Designing a minibinder against a bacterial RelE/ParE family toxin

The target is a RelE/ParE family toxin from a bacterial type II toxin-antitoxin system. Its site is a mostly helical surface where aromatic and aliphatic side chains lie beside a run of charged ones. All structures and binding outcomes here come from computational prediction, and none is measured in the laboratory.

Target sequence: MDFEIEKKELIELYTTGKSKRLPPGIAYKFVDRIERIKASKTIDDLRNPPSMNFEKMQGHDNTFSIRLNQQYRLIFIVEFADKEMKTGKVYVKEIWDHGKKY

Starting binder, 86 residues: SEEEKRRLVYEAMYYAVEFVRKGFITPQQFFKIFDLVEALEEKNASLETLKKVREKIVSAFNGGKKISDEEFKELISFLKELLKQQ

Predicted structure:
């Protein structure tokens, strides 16, 4: 699926593997999740592997999360292109740690 | 130490990230490697095991070119065997 990373710090993390605020161990997990989004054909492809703990966020329109590790989750929005809400453009928003935004 | 274990995994996976971006491995090949290494971490693999993981991954990518099917199969077999020993 097509994607866009909104925050400059996350663009830098994706392209260089470096972050001023996030642990180095998060970088390769973030890149892995972006590569899985890029390789996906539909949103349902992100349900695998189950360890990613793909979830729709309640109370937020078309907002989803996947686990980076036990502490961090990747938050993204999907602008769906079809009536069945299976495919569209992914907007990578932020990384969360127990309500902290990165 | 747990910090040293995390460093070894980071170093190994950083090579794999660089290689998928360069097209030296496919995304599907990268996902297989990632899943096996993550499984080893979740099983609390020893420092010695993680040293072997880093060495094998670095060696597989040391040529700086696209991995052959044979080289990839060997890498996967190696990681699977380490996982069985956990």
């Amino acid at each position: 699926m097509d994607f866009e990373i909104e925050k400059k710090e996350l663009i830098e993390l994706y392209t260089t593997g470096k972050s001023k605020r996030l642990p180095p161990g998060i970088a390769y997990k973030f890149v892995d999740r972006i590569e899985r989004i890029k390789a996906s054909k539909t949103i349902d492809d992100l349900r695998n592997p189950p360890s990613m703990n793909f979830e729709k966020m309640q109370g937020h329109d078309n907002t989803f999360s996947i686990r980076l590790n036990q502490q961090y989750r990747l938050i993204f929005i999907v602008e769906f292109a079809d009536k069945e809400m299976k495919t569209g453009k992914v907007y990578v928003k932020e990384i969360w740690d127990h309500g902290k935004k990165y | 130490s747990e910090e040293e274990k995390r460093r070894l995994v980071y170093e190994a996976m950083y090579y794999a990230v660089e290689f998928v971006r360069k097209g030296f491995i496919t995304p599907q090949q990268f996902f297989k490697i990632f899943d096996l290494v993550e499984a080893l971490e979740e099983k609390n693999a020893s420092l010695e095991t993680l040293k072997k993981v880093r060495e094998k991954i670095v060696s597989a990518f040391n040529g700086g070119k696209k991995i052959s099917d044979e080289e990839f199969k060997e890498l996967i077999s190696f990681l699977k065997e380490l996982l069985k020993q956990q």

The binder meets the site with its first two helices. Helix 1 lies against the target's Y14, T15, Y28 and V31, while helix 2 follows the target from Y28 to A39, using phenylalanines for packing and acidic residues for salt bridges. Each step mutates the parent sequence, meaning the best design so far, and is judged against it.

Step 1. Following F31->Q and E42->W, both in helix 2, the target is predicted to be bound less well than by the parent sequence. The binder's F31 rests against the target's E35, R36 and A39, while its E42 only grazes the target's R67. The variant cannot be placed reliably, so its contacts are unknown. Losing the aromatic ring is a plausible cause, but the bulky tryptophan may contribute. Neither mutation is kept.

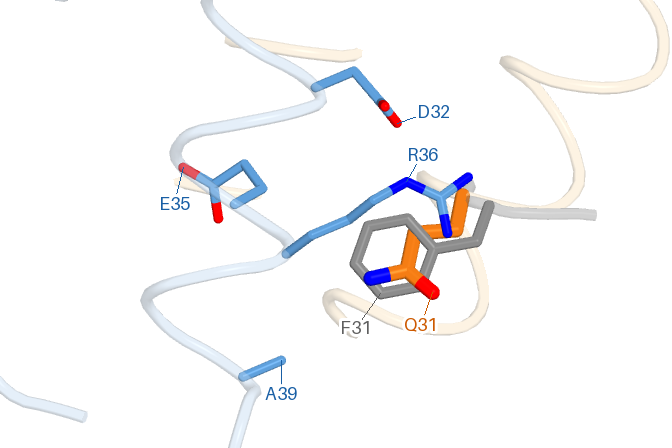
The binder's F31->Q near the target's D32, E35, R36 and A39, with the old side chain gray, the new one orange and target residues blue. Here and below, any dashes link polar atoms that lie close in one sampled model; the text follows the consensus of the predictions, so the two can differ.

Step 2. Under the E41->M variant, predicted interaction with the target is about unchanged. In helix 2, E41 hydrogen bonds to the target's Y28 and forms a salt bridge with its K29. Methionine makes no lasting contact, but the binder's E38 picks up a hydrogen bond to the target's Y28, and its Y10 meets the target's G25. These may offset the loss. The parent sequence stays.

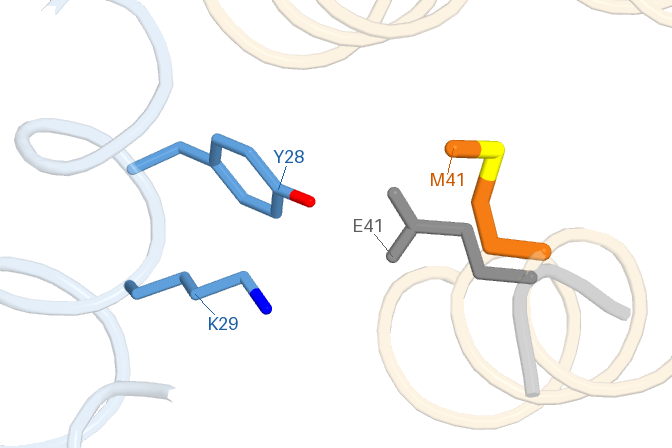
The binder's E41->M beside the target's Y28 and K29.

Step 3. On the matter of V17->I, in helix 1, predicted binding improves greatly. Valine touches only the target's V31, whereas isoleucine reaches both V31 and Y28. The binder's Y10 also gains contact with that tyrosine. One extra carbon probably fills a gap between two hydrophobic target side chains while preserving the branched shape of valine. This variant becomes the parent sequence.

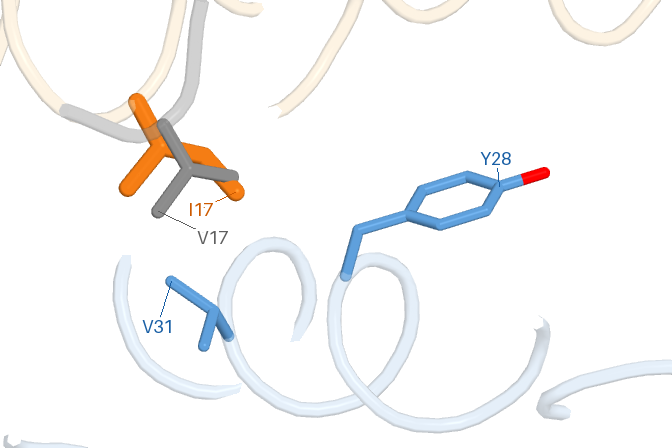
The binder's V17->I with the target's Y28 and V31.

Step 4. Flag on Y10->V: a predicted affinity gain. This helix 1 position sits against the target's P24 and Y28 both before and after the mutation, so the contacts alone do not explain the result. A compact hydrophobic side chain may simply fit beside the proline and tyrosine rings more easily than a large aromatic one. V10 is carried forward.

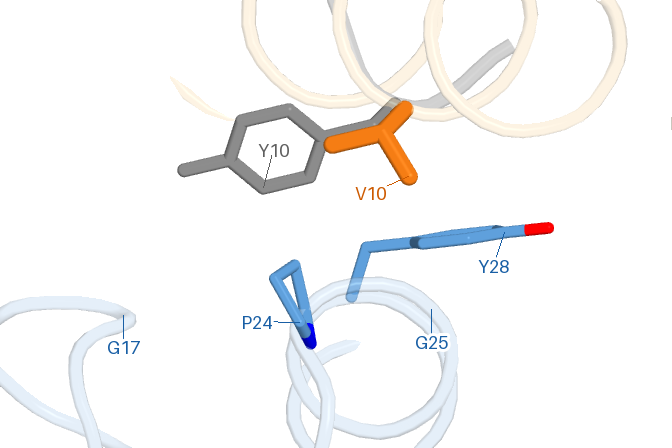
The binder's Y10->V near the target's G17, P24, G25 and Y28.

Step 5. If F31->A is engineered into this binder, the target is expected to find it a much looser partner. Alanine removes the ring that lies across the target's E35, R36 and A39, and no dependable binding arrangement emerges. Charged residues have hydrocarbon stems that a ring can cover, and this single mutation suggests that the interface relies on such cover. F31 is retained.

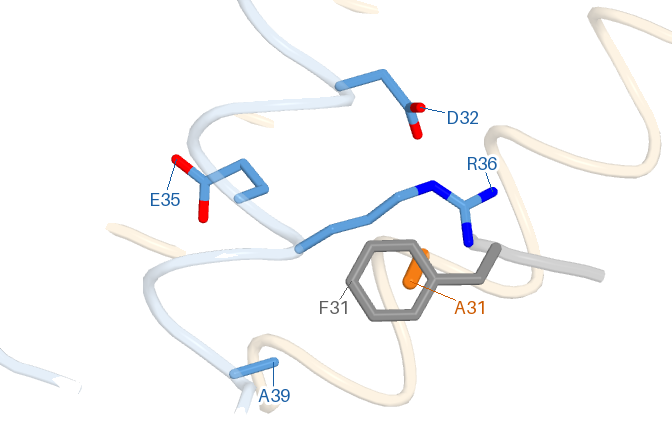
The binder's F31->A facing the target's D32, E35, R36 and A39.

Step 6. The E38->V, E41->D variant looks, in the prediction, like a worse binder than the parent sequence. In helix 2, E38 pairs with the target's K29 and R33, and E41 engages its Y28 and K29. Neither replacement holds a contact, and a salt bridge that the parent's E42 makes with the target's R67 also disappears. Valine lacks the charge and aspartate may lack the reach, though their effects cannot be separated. Both are dropped.

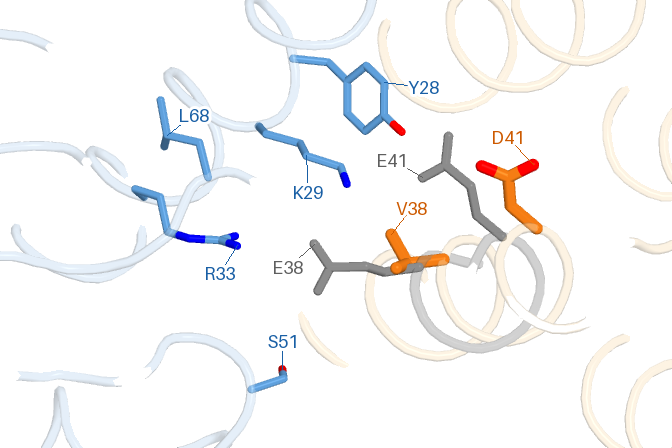
The binder's E38->V and E41->D near the target's Y28, K29, R33, S51 and L68.

Step 7. Following D35->L and E41->Q, the target is predicted to be bound far less well. These helix 2 mutations remove the charges that pair the binder's D35 with the target's R36 and its E41 with the target's K29. The modelled complex is too uncertain to show what replaces those salt bridges, and this step alone cannot say which mutation matters more. The parent sequence is unchanged.

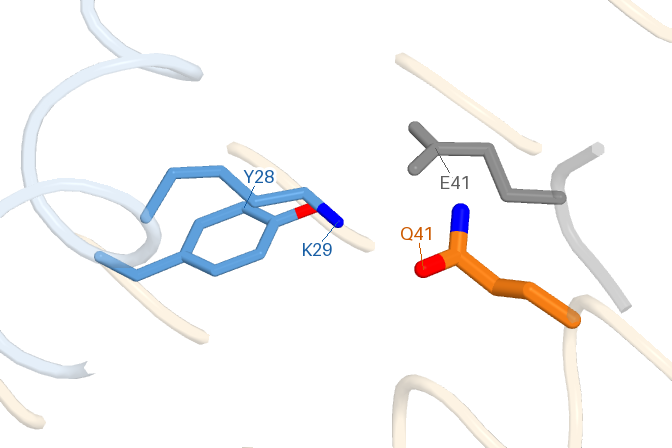
The binder's E41->Q alongside the target's Y28 and K29.

Step 8. Under the R21->N variant, predicted interaction with the target is strongly disfavoured. From helix 1, arginine hydrogen bonds to the backbone of the target's Y14 and T15. Asparagine can also donate hydrogen bonds, but it is probably too short to span this distance and makes no persistent contact. The binder's I17 loses the target's Y28 as well, hinting at a wider loosening. R21 stays.

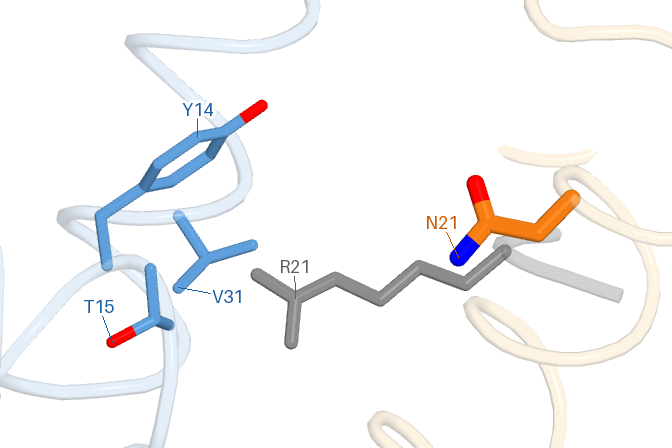
The binder's R21->N with the target's Y14, T15 and V31.

Step 9. On the matter of E41->Q alone, predicted binding is essentially unaffected. Glutamine keeps the hydrogen bond to the target's Y28 and gives up the salt bridge to its K29. As with methionine in step 2, the charge at this position seems dispensable. That points to D35->L, alone or in combination, as the likelier source of the loss in step 7. The parent sequence keeps E41.

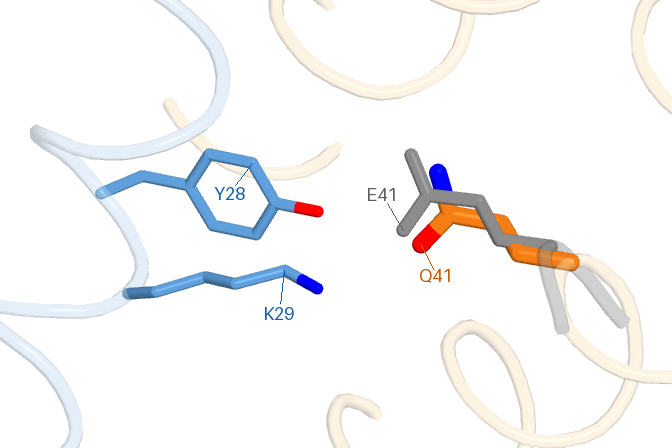
The binder's E41->Q next to the target's Y28 and K29.

Step 10. Flag on R6->E with Y14->F, both in helix 1: a predicted gain in affinity. The binder's R6 only brushes the target's G25, while glutamate settles against it. The binder's Y14 touches the target's G17 and Y28 and hydrogen bonds to the G17 backbone. Phenylalanine gives up that bond, keeps both neighbours and adds the target's A27. Closer nonpolar packing may outweigh the lost bond, but either mutation could supply the gain. Both enter the parent sequence.

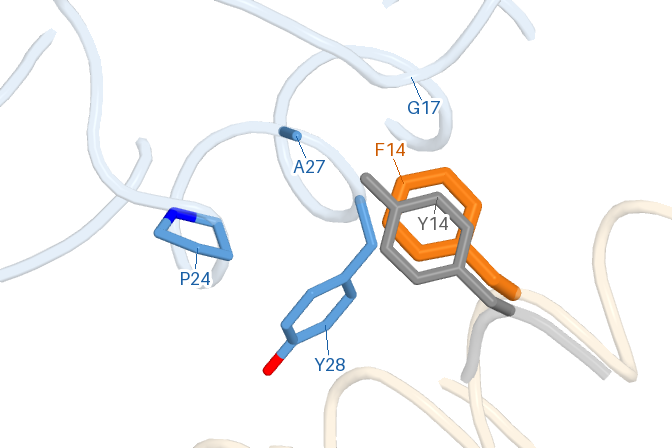
The binder's Y14->F among the target's G17, P24, A27 and Y28.

Step 11. If M13->L and D35->L are engineered into this binder, the target is expected to find it a far looser partner. The binder's M13, in helix 1, leans on the target's Y28, and its D35 pairs with the target's R36. The variant has no trustworthy placement. D35->L is shared with the large loss in step 7, which strengthens suspicion of it, although branched leucine may also fit poorly in place of flexible methionine. Neither is adopted.

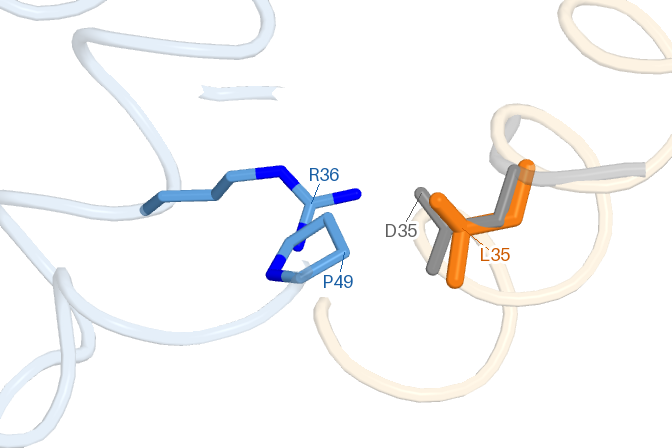
The binder's D35->L near the target's R36 and P49.

Step 12. The V10->L, F14->Y variant is modelled as a worse binder than the parent sequence. Leucine keeps the target's P24 but loses its Y28. The restored tyrosine holds none of phenylalanine's contacts with the target's G17, A27 and Y28, and the binder's E6 leaves the target's G25. Tyrosine at position 14 does make contacts in earlier designs, so the combination may be shifting this part of helix 1. V10 and F14 remain.

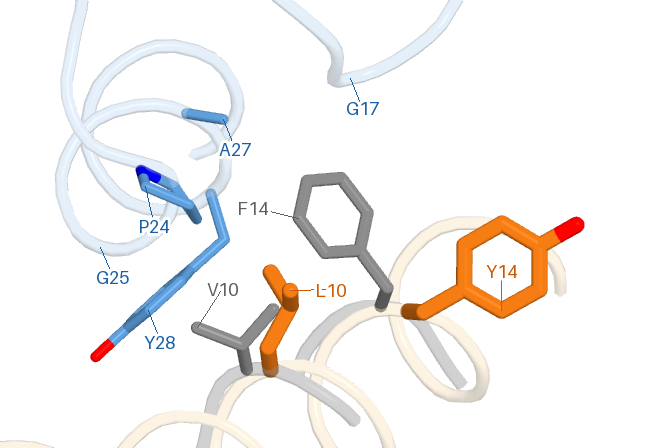
The binder's F14->Y and V10->L near the target's G17, P24, G25, A27 and Y28.

Step 13. Following E18->A and V20->L, in helix 1, the target is predicted to be bound better than by the parent sequence. Position 18 has no regular contact with the target in either form. V20 has none either, but the longer leucine reaches the target's E35, probably lying against its hydrocarbon stem. That contact may help, as may alanine's preference for helices, and neither mutation is tested alone. Both are carried forward.

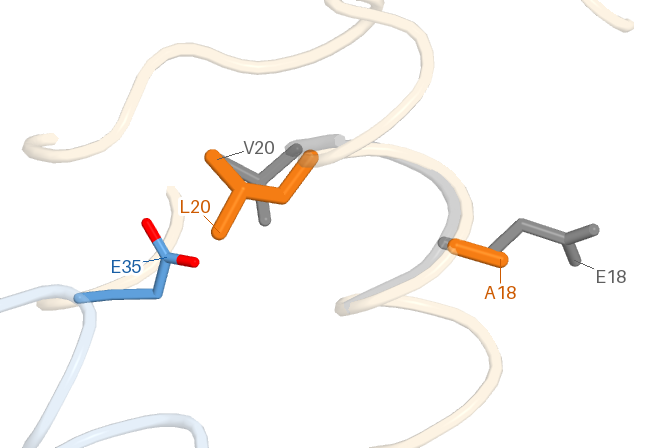
The binder's V20->L and E18->A with the target's E35.

Step 14. Under the F30->Y variant, predicted interaction with the target is disfavoured. This helix 2 ring stays against the target's D32, and the new hydroxyl allows a hydrogen bond to it. The binder's R21 also gains packing with the target's Y14. However, the binder's F34 and E41 both lose the target's K29, and its E42 loses the target's R67. Accommodating the new bond may pull the rest of helix 2 out of position. F30 is kept.

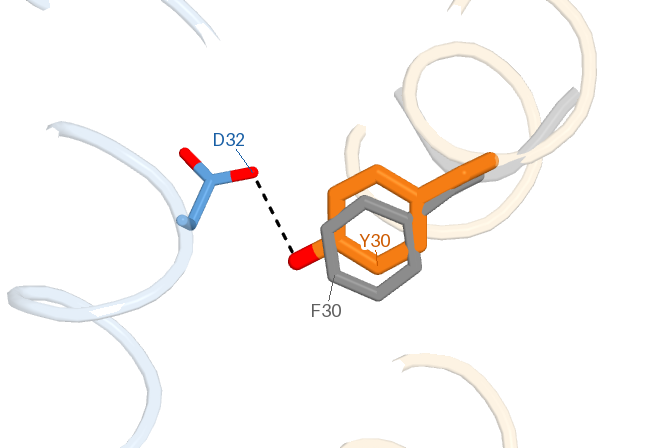
The binder's F30->Y beside the target's D32.

Step 15. On the matter of F61->Y, predicted binding is much the same. The position lies in helix 3, and neither ring makes sustained contact with the target. An added hydroxyl away from the interface apparently has little effect on how the binding helices are presented. The parent sequence stands.

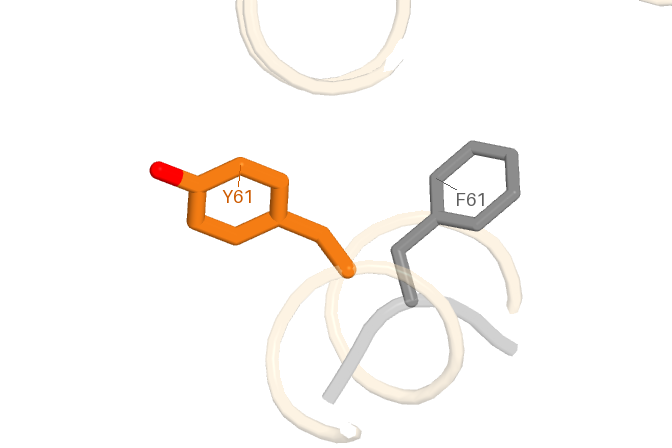
The binder's F61->Y, with no target residue near enough to draw.

Step 16. Flag on D35->S: a predicted loss of affinity. Aspartate forms a salt bridge with the target's R36, whereas the short, neutral serine only skims that arginine. The binder's E42 also loses its salt bridge to the target's R67. This mutation isolates position 35, and because a polar replacement falls short, the negative charge itself probably matters. D35 stays.

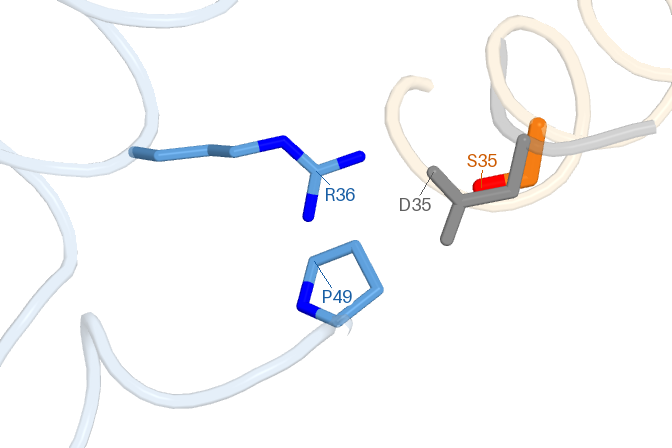
The binder's D35->S near the target's R36 and P49.

Step 17. If F30->Y and D35->S are engineered in together, the target is expected to find the binder a looser partner. The binder's Y30 again hydrogen bonds to the target's D32, while S35 lets go of the target's R36. The binder's R21 gains packing with the target's Y14 and a salt bridge to its E35, but loses the T15 backbone. The binder's F14 gains the target's V31, while I17 and F31 lose the target's Y28 and E35, respectively. This reshuffling does not rescue either mutation, and both are discarded.

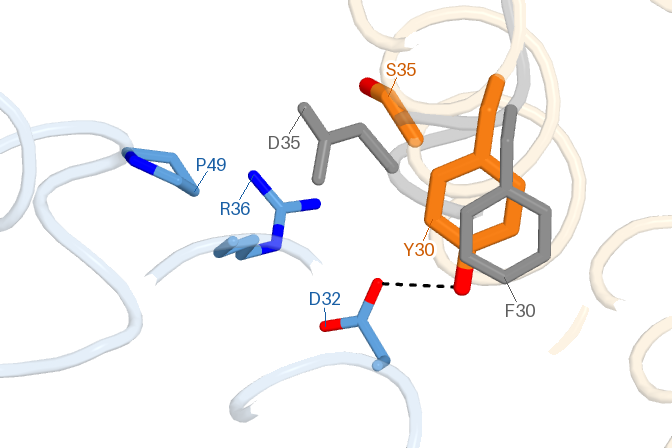
The binder's F30->Y and D35->S with the target's D32, R36 and P49.

Step 18. The F30->Y, F72->A variant looks, by computation, like a worse binder than the parent sequence. Position 72, in helix 4, has no stable target contact either way, though removing its ring could affect the binder's fold. Y30 bonds to the target's D32 as before. The binder's R21 again trades the target's T15 backbone for its Y14 and E35, and I17 loses the target's Y28. Since F30->Y is unfavourable alone, F72->A need not be responsible. Neither is kept.

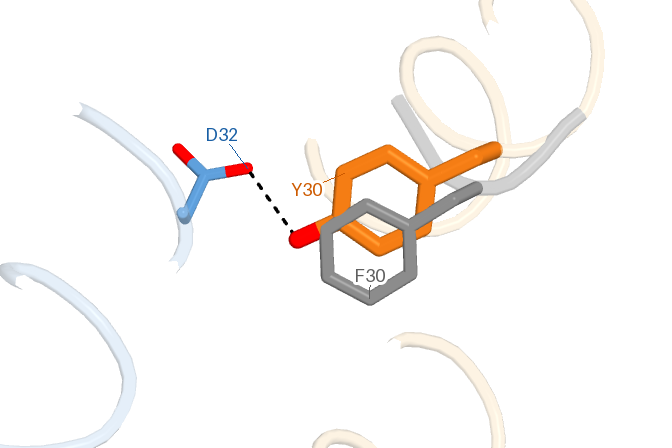
The binder's F30->Y against the target's D32.

Step 19. Following F31->L, the target is predicted to be bound far less well than by the parent sequence. Leucine still touches the target's E35 and R36 but misses its A39. Helix 1 changes too: the binder's F14, I17 and R21 gain the target's K18, G17 and Y14, respectively, while F14 loses the target's G17 and A27, and E6 loses its G25. Hydrophobicity alone seems insufficient at position 31, where the broad ring may set the seating of both helices. F31 is retained.

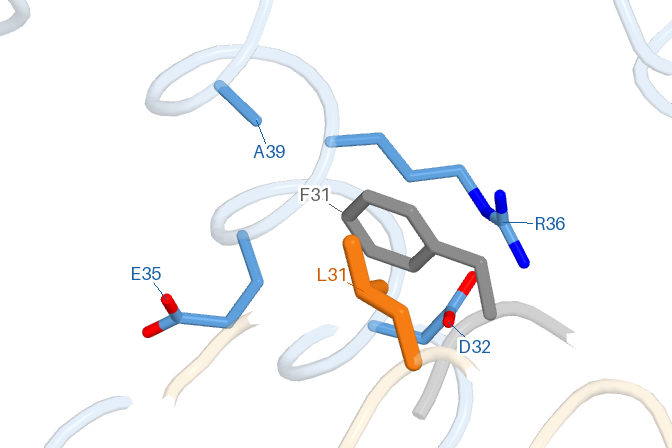
The binder's F31->L facing the target's D32, E35, R36 and A39.

The best design overall is the one from step 13. It carries R6->E, Y10->V, Y14->F, V17->I, E18->A and V20->L, all in helix 1. It is predicted to bind far better than the starting design, and its interface is modelled with confidence.

Final sequence: SEEEKERLVVEAMFYAIAFLRKGFITPQQFFKIFDLVEALEEKNASLETLKKVREKIVSAFNGGKKISDEEFKELISFLKELLKQQ

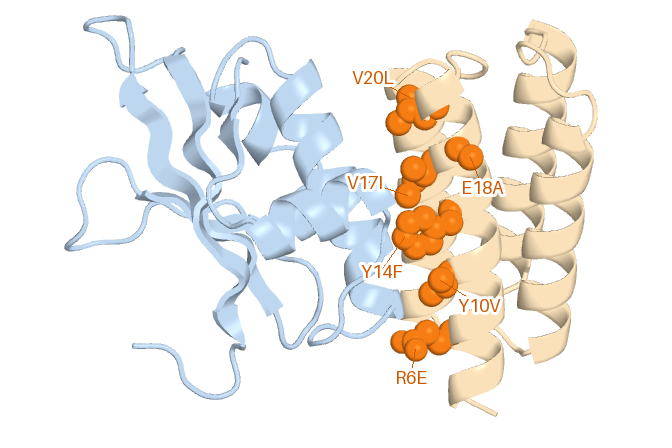
The whole final complex, with the target pale blue, the binder pale orange and the side chains that differ from the start as orange spheres.

For this target, the predictions favour a close-fitting nonpolar face around its Y28. The binder supplies this with V9, V10, M13, F14 and I17 in helix 1 and F34 in helix 2. Compact valine at position 10 and isoleucine at position 17 each help on their own. The support for E6, F14, A18 and L20 comes from paired mutations, and V9 and F34 are never varied.

Around that face, the predictions favour a long arginine at binder position 21 to reach the backbone of the target's Y14 and T15, phenylalanine at 31 to cover its E35, R36 and A39, and aspartate at 35 to pair with its R36. Glutamates at binder positions 38, 41 and 42 complement the target's K29, R33 and R67, although position 41 also tolerates glutamine or methionine.

The changes to avoid, by the same predictions, are shortening the binder's R21, replacing the ring of F31, removing the charge of D35 and giving up E38 and E41 together. Position 30 is better as phenylalanine than as tyrosine, because every variant with the added hydrogen bond to the target's D32 loses contacts elsewhere and is predicted to bind less well.